# Shaping a minibinder against a Snakin-2-like protein

The target is a Snakin-2-like protein from flowering plants (Mesangiospermae), or possibly one domain of it: MFWLAWHVVDCDGLCKVRCGLHSRPNVCTRACGTCCKRCKCVPPGTYGNREMCGSCYTDMKTHGNRTKCP

The starting design is a 90-residue minibinder: SKEEIEFYIQIGMNIDTFIDYRLVNYIKLKKKKKRSKEEEEKIEEDERIIIKFLSILKLLIPLLKELNQIKMAKLYQKVVDQYVRELKQQ

Computed backbone of the complex, before any changes:
Amino acid sequence: MFWLAWHVVDCDGLCKVRCGLHSRPNVCTRACGTCCKRCKCVPPGTYGNREMCGSCYTDMKTHGNRTKCP
Amino acid sequence: SKEEIEFYIQIGMNIDTFIDYRLVNYIKLKKKKKRSKEEEEKIEEDERIIIKFLSILKLLIPLLKELNQIKMAKLYQKVVDQYVRELKQQ
Repeated sequence: MFWLAWHVVDCDGLCKVRCGLHSRPNVCTRACGTCCKRCKCVPPGTYGNREMCGSCYTDMKTHGNRTKCP
Repeated sequence: SKEEIEFYIQIGMNIDTFIDYRLVNYIKLKKKKKRSKEEEEKIEEDERIIIKFLSILKLLIPLLKELNQIKMAKLYQKVVDQYVRELKQQ
């Protein structure tokens, strides 16, 4: 059934692609993975479009009050 | 309906994922100083595939507008514009 194959969010695979052009890919992938596991979403593109994953993705902050999710 | 909107958004996210995977590889190959014949063929193939799926993604925008999802339609327009810019820059 089409929708059954649809339910798995592959955070590792999605973040590898999201971070694929990042200057510090390991840092990007780690943060992306944490955000994806929590928000069940990775934004389209290798940058930007974070709002497509909702406030969970846009509002998460690091300890230093910086944007966490790439 | 709400279920219809969610279905179209899921289709769009699947298309975005497919494009992103191909586009990352395409950009990396285009940046290489020397490329094999096989790599040049892969570049051309990936470009054609990206353009086809981008055309499909563009169709979601008027559908979302008809469902009164103006904000989501604008977000998808930004995604489409970003993909177009990245293809033109290569």

The binder meets the target with its first and third helices. Helix 1 runs past the target's helical Leu14, Val17 and Gly20 and the loop residue Leu21. Helix 3 faces the target's helical Glu51 and Met52, and both helices reach a target loop that includes Pro44, Gly45, Tyr47 and Asn49.

All structures and binding effects described here are computed, not measured. Each mutant is made from, and compared with, the best design so far, called the parent.

## Along helix 1 and across to helix 3

The first mutant is N14M/V24M, in helix 1. The binder's Asn14 only grazes the target's Trp6, while its Val24 rests against the target's Gly20 and Leu21. Would this mutant be predicted to bind less well than the parent? Yes, far less well, and the parent stays. No reliable bound arrangement emerges. A long methionine may not fit where compact valine lies close to the target's backbone, though either substitution could be responsible.

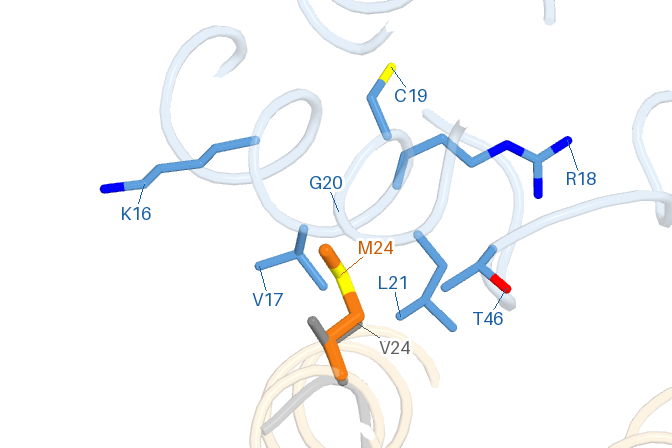
V24M laid onto the parent's pose near target Gly20 and Leu21, with the old side chain gray, the new one orange and target residues blue. Only one of the repeated predictions is pictured each time, with dashes for its possible hydrogen bonds; a bond that most other predictions lack is treated as absent in the text.

In E6Y/Q10V, the binder gives up Glu6, which has no lasting target contact, and Gln10, which leans on the target's Trp6. Could this give it a tighter modelled hold? No, the predicted hold is far looser, and the pair is dropped. Tyr6 reaches target Leu4 and the binder's Glu86 meets target Tyr47, but Val10 loses touch with the target. The new contacts may be poor compensation for the one glutamine made.

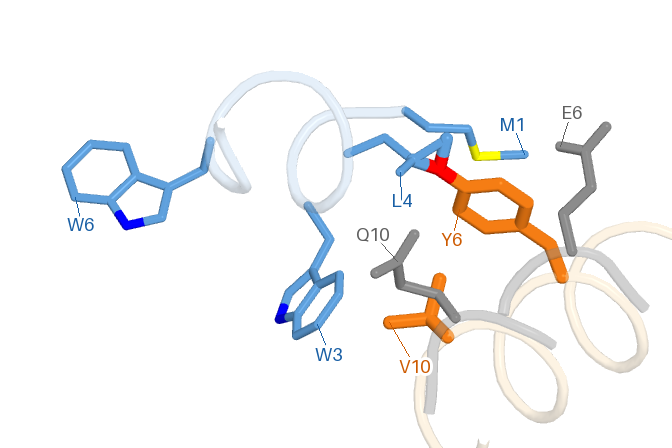
E6Y/Q10V beside target Trp3, Leu4 and Trp6.

I27M/V79F alters both contact helices. Binder Ile27 lies against target Leu21, and binder Val79 against target Pro44 and Asn49. Does the pair make the binder stickier in the prediction? No, it is computed to be far less sticky and is set aside. The mutant cannot be placed on the target with confidence. Phenylalanine might crowd the loop, but its effect cannot be separated from the methionine's.

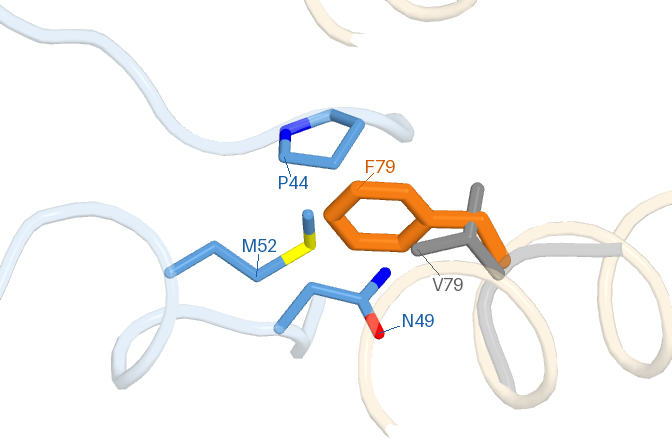
V79F laid onto the parent's pose, with target Pro44, Asn49 and Met52.

F7W/K78R keeps a ring at one position and a positive charge at the other. The binder's Phe7 touches target Phe2, and its Lys78 forms a salt bridge with target Glu51. Should we expect this mutant to bind less well? Yes, predicted binding is much weaker, so the starting design remains the parent. With no dependable complex, there are no contacts to explain the loss. Even substitutions within a chemical family change size and shape.

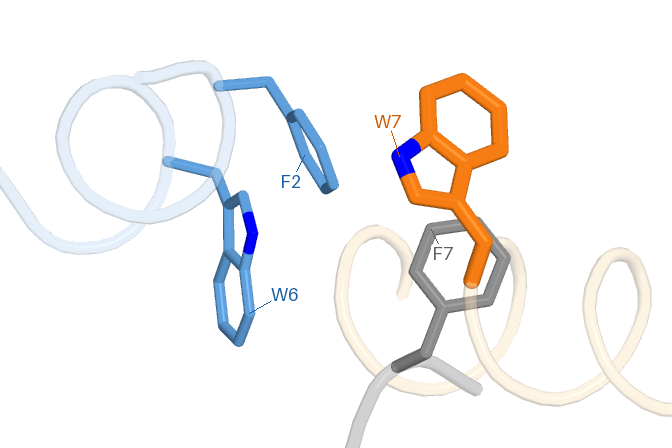
F7W with target Phe2 and Trp6.

## Around the target's Leu14 and Val17

T17Y/Q89A replaces the binder's Thr17, which sits on target Leu14, and its Gln89, which has no steady partner on the target. Could this tighten the predicted hold? Yes, the modelled hold is tighter, and this mutant becomes the parent. The binder's Tyr17 covers both Leu14 and Val17 of the target, while Ala89 stays out of contact. The broader cover of a nonpolar patch is the likelier cause, although the substitutions arrive together.

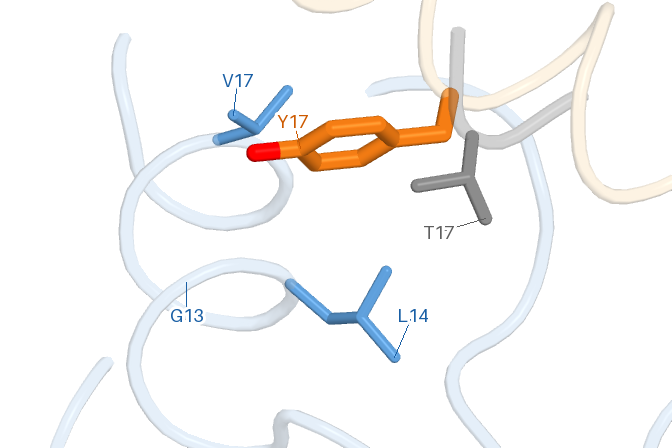
T17Y against target Gly13, Leu14 and Val17.

Y17F/E86Q removes the hydroxyl from that ring on target Leu14 and Val17, and neutralizes binder Glu86, which brushes target Thr46 and Tyr47. Is the resulting binder predicted to be stickier? No, it is computed to be less sticky, and the parent is kept. Phe17 retains the ring's contacts, and Gln86 hydrogen-bonds to target Thr46 and rests on target Tyr47. The binder's Asp16 also gains a hydrogen bond to the backbone of target Gly45, which its Tyr83 now touches. These added contacts do not explain the decline.

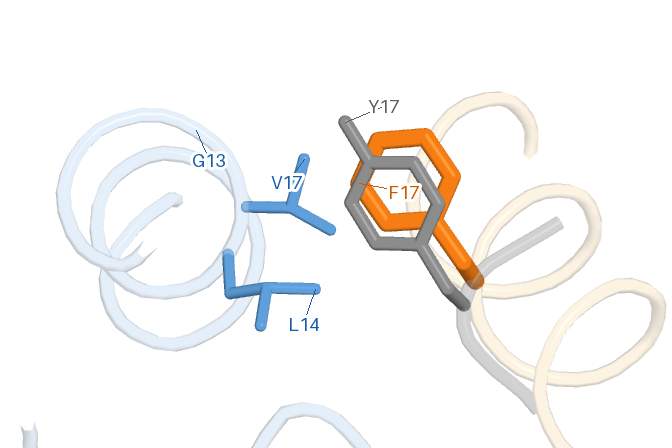
Y17F near target Gly13, Leu14 and Val17.

Y21I/K58R changes binder Tyr21, which lies on target Val17, and Lys58 in helix 2, which makes no regular target contact. Would this mutant bind less well in the model? No, it is predicted to bind better, and both substitutions carry forward. Ile21 still meets target Val17, and Arg58 remains uninvolved. A smaller, branched side chain may fit the valine more neatly, though an indirect effect of the arginine is possible.

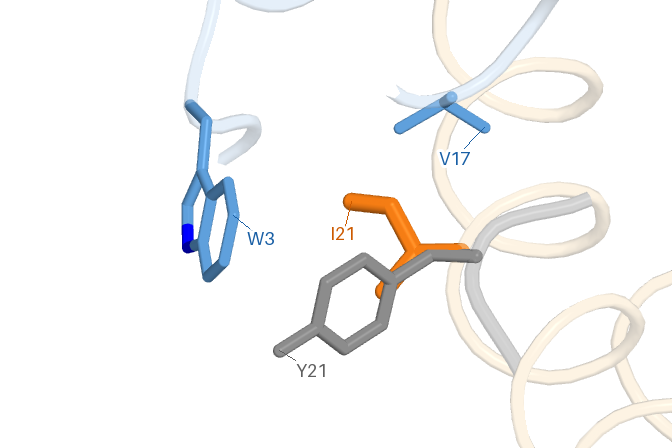
Y21I with target Trp3 and Val17.

## The flanks at the target's Met52 and Leu21

L59E/Y76F puts a charge in place of Leu59, a helix 2 residue without steady target contact, and trims the hydroxyl from binder Tyr76, which touches target Met52. Could the modelled hold tighten? No, it is predicted to be far looser, and the mutant is discarded. No convincing bound structure appears. If Leu59 helps pack the binder's helices together, glutamate could disturb the fold, but this pair alone cannot show that.

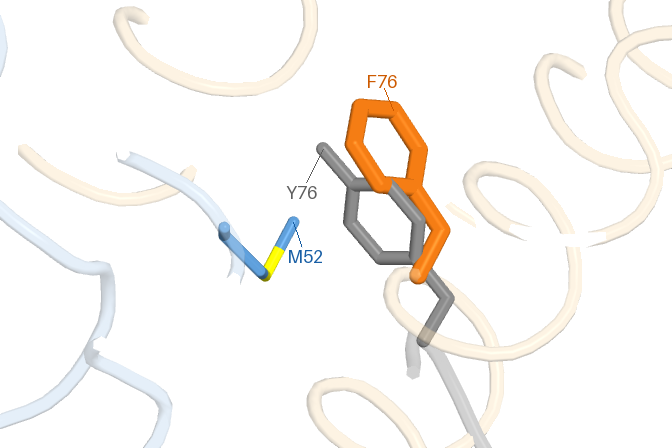
Y76F beside target Met52.

I27L/K28R alters two binder residues that both lie against target Leu21, with Lys28 also hydrogen-bonding to the backbone of target Gly20. Does this make the modelled binder stickier? No, it is predicted to be less sticky, so Ile27 and Lys28 stay. Arg28 keeps the hydrogen bond but loses the packing on target Leu21, which Leu27 only skims. Poorer cover of that leucine is a plausible reason.

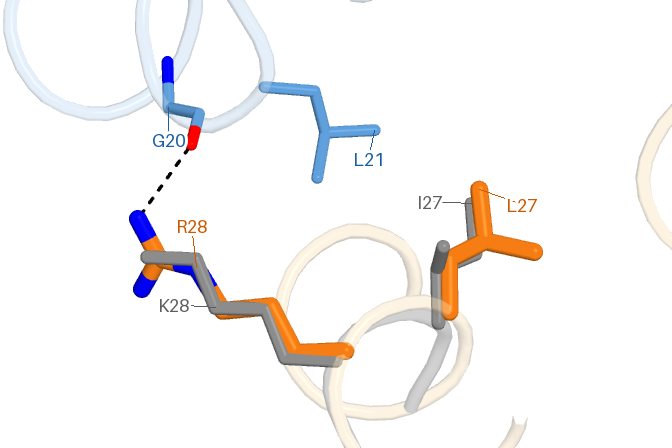
I27L/K28R at target Gly20 and Leu21.

## Along the target's loop from Val42 to Tyr47

D16S/Y17T shrinks two neighbors in helix 1: Asp16, which touches target Pro44, and Tyr17, which spans target Leu14 and Val17. Would this mutant be expected to bind less well? No, predicted binding improves, and it becomes the parent. Ser16 stays on the proline, while the restored Thr17 reaches only target Leu14. The contacts do not account for the gain. Perhaps removing a charge beside the nonpolar proline outweighs losing the ring.

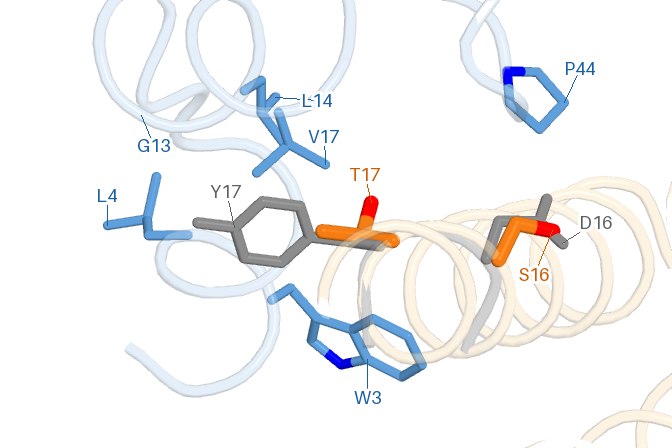
D16S/Y17T with target Leu14, Val17 and Pro44.

Y76F/E86Q pairs two earlier substitutions in helix 3. In this parent, Tyr76 lies on target Met52 and Glu86 on target Tyr47. Could the pair give a tighter computed hold? No, the predicted hold stays similar, and the parent is unchanged. Both new residues keep those partners, though the binder's Met72 loses contact with target Met52. Since Phe76 seems tolerated here, L59E becomes the likelier cause of the large loss with L59E/Y76F.

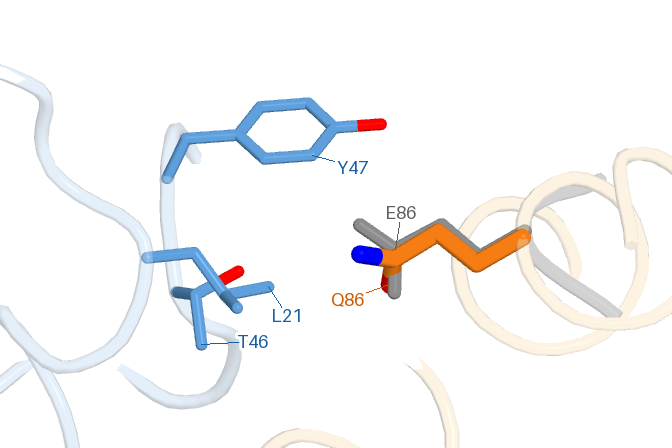
E86Q near target Thr46 and Tyr47.

T17Y/E86Q replaces binder Thr17, on target Leu14, and binder Glu86, on target Tyr47. Does this combination make the binder stickier in the model? Yes, it is predicted to be stickier and takes over as parent. Tyr17 now lies against target Leu14 and Val42 and hydrogen-bonds to the Val42 backbone. Gln86 keeps target Tyr47 and adds a hydrogen bond to target Thr46, while binder Met72 again leaves target Met52. Either new bond to the loop may help. The tyrosine also has a different set of partners than before, perhaps because binder positions 16 and 21 have changed around it.

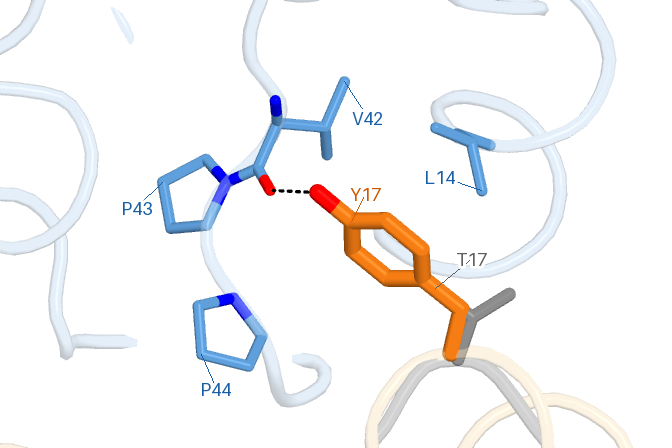
T17Y with target Leu14, Val42, Pro43 and Pro44.

Y17F/I49A takes the hydroxyl from binder Tyr17, which touches target Leu14 and bonds to the backbone of target Val42. It also shortens Ile49 in helix 2, which has no steady target contact. Would predicted binding suffer? No, the mutant is expected to bind about as well, and the parent is retained. Phe17 settles on target Gly13, Leu14 and Val17, and binder Tyr83 gains a hydrogen bond to the backbone of target Gly45. These contacts may offset the lost bond.

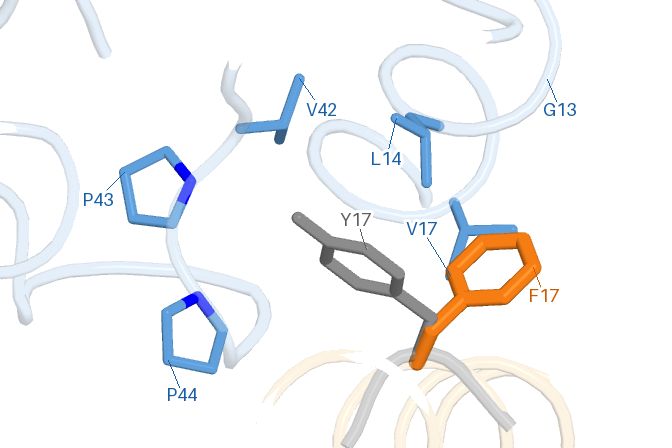
Y17F among target Gly13, Leu14, Val17 and Val42.

## Where helices 1 and 3 share the loop

L75M/Q82W changes binder Leu75, which lies on target Glu51 and Met52, and binder Gln82, which rests on target Tyr47 and hydrogen-bonds to its backbone and to target Asn49. Could this tighten the modelled hold? No, the predicted hold is much the same, and neither substitution is kept. Met75 retains leucine's partners. Trp82 covers target Gly45, Tyr47 and Asn49, keeping only the backbone bond, and binder Gln86 switches its hydrogen bond from target Thr46 to Tyr47. Wider packing may balance the lost bond to the asparagine.

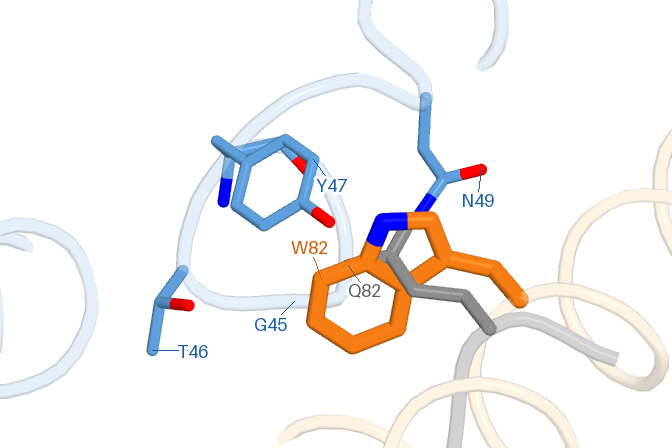
Q82W beside target Gly45, Thr46, Tyr47 and Asn49.

Y17L/Y76W replaces two binder tyrosines, Tyr17 at target Leu14 and Val42, and Tyr76 at target Met52. Is this binder expected to be stickier? No, it is computed to be about equally sticky, so the parent stands. Leu17 covers target Leu14 and Val17 with no hydrogen bond, and Trp76 reaches target Pro44 as well as Met52. A sizeable aliphatic group may serve at binder position 17, unless the tryptophan is masking a cost.

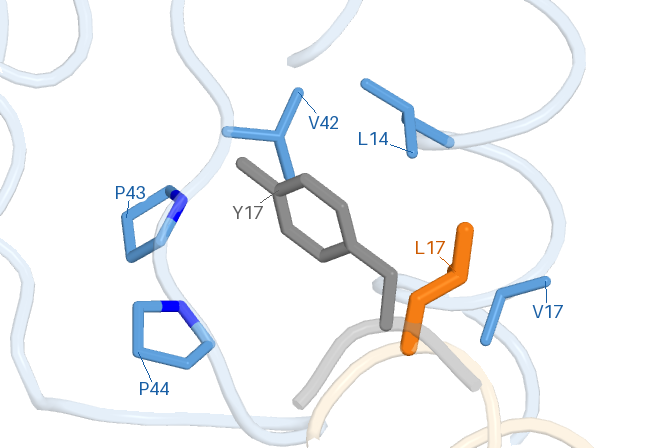
Y17L near target Leu14, Val17 and Val42.

D20L/V79S reverses the polarity of two positions. Binder Asp20 sits against target Gly45 and hydrogen-bonds to its backbone, while binder Val79 nestles among target Pro44, Asn49 and Met52. Would the mutant be predicted to bind less well? Yes, far less well, and it is dropped. Leu20 touches target Val17 and Gly45 but cannot make the bond, and Ser79 hardly reaches valine's former partners.

The rest of the interface shifts too. The binder's Val24 and Lys28 let go of target Gly20, and its Gln86 no longer rests on target Tyr47. Binder Met13, Val24 and Tyr83 gain contacts with target Met52, Val17 and Gly45, respectively. Losing a polar anchor and a snug nonpolar contact together probably unsettles the fit, though their shares are unknown.

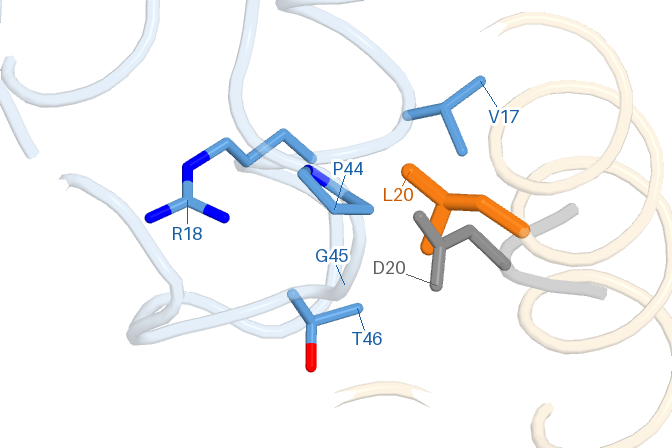
D20L with target Val17, Pro44 and Gly45.

L75Y/Q82D returns to binder Leu75, on target Glu51 and Met52, and binder Gln82, bonded to target Tyr47 and Asn49. Could these substitutions give a tighter predicted hold? No, the modelled hold stays similar, and the parent remains. Tyr75 keeps the same partners, while Asp82 retains only the bond to target Asn49. New hydrogen bonds from binder Lys78 to target Asn49 and from binder Tyr83 to the target's Gly45 backbone may make up the difference.

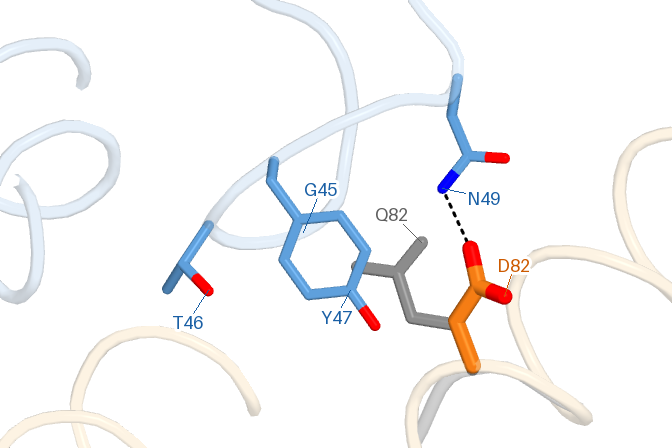
Q82D beside target Gly45, Tyr47 and Asn49.

M13L/Y17V places branched side chains at binder Met13, which touches target Pro44, and binder Tyr17, which engages target Leu14 and Val42. Does this make the binder stickier in the prediction? No, it is computed to be less sticky and is not kept. Leu13 still meets the proline, but the new valine reaches only target Leu14. It may be too short to span the patch, although the leucine could also contribute.

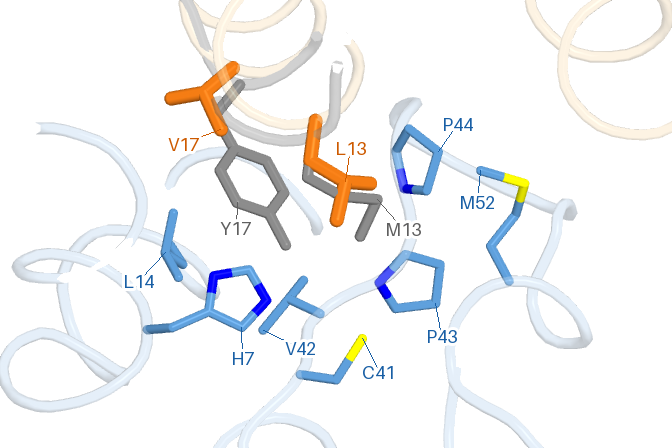
M13L/Y17V with target Leu14, Val42 and Pro44.

## The whole interface

The best design is the parent produced by T17Y/E86Q. It differs from the start by D16S/T17Y/Y21I/K58R/E86Q/Q89A, has a confidently modelled interface, and is predicted to bind far better than the starting design.

Its sequence is: SKEEIEFYIQIGMNISYFIDIRLVNYIKLKKKKKRSKEEEEKIEEDERIIIKFLSILRLLIPLLKELNQIKMAKLYQKVVDQYVRQLKAQ

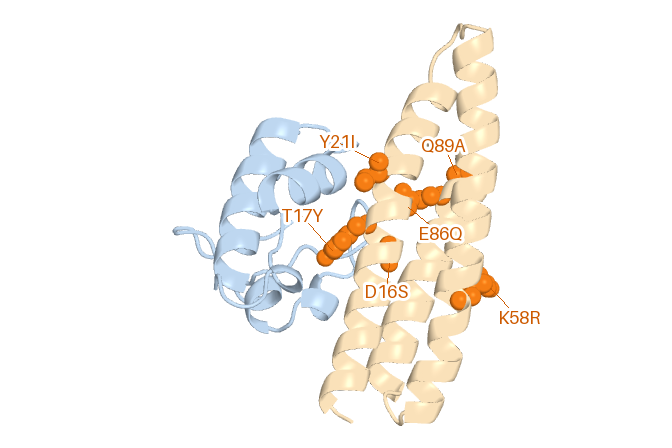
The final complex, with the target pale blue, the binder pale orange and the side chains that differ from the start as orange spheres.

Because the substitutions come in pairs, preferences at single positions are inferences. In helix 1, the predictions favor a large side chain at position 17 that reaches beyond target Leu14. Tyrosine can also bond to the target's Val42 backbone, while phenylalanine and leucine appear comparable in designs carrying Ser16 and Ile21. The predictions also favor small, neutral Ser16 beside target Pro44, Ile21 on target Val17, and keeping Asp20 bonded to target Gly45, with Val24, Ile27 and Lys28 gathered around target Gly20 and Leu21.

In helix 3, they favor compact, nonpolar Val79 against the target's loop. Positions 75 and 76 accept several bulky side chains over target Met52. Glutamines at 82 and 86 supply hydrogen bonds to the loop, although position 82 tolerates quite different chemistry.

The predictions argue against enlarging binder positions 24 or 79, reversing the polarity of 20 and 79 together, uncovering target Leu21, or putting a charge at binder position 59. They also suggest caution at binder positions 6, 7, 10, 14 and 78, each changed in a mutant with a large predicted loss.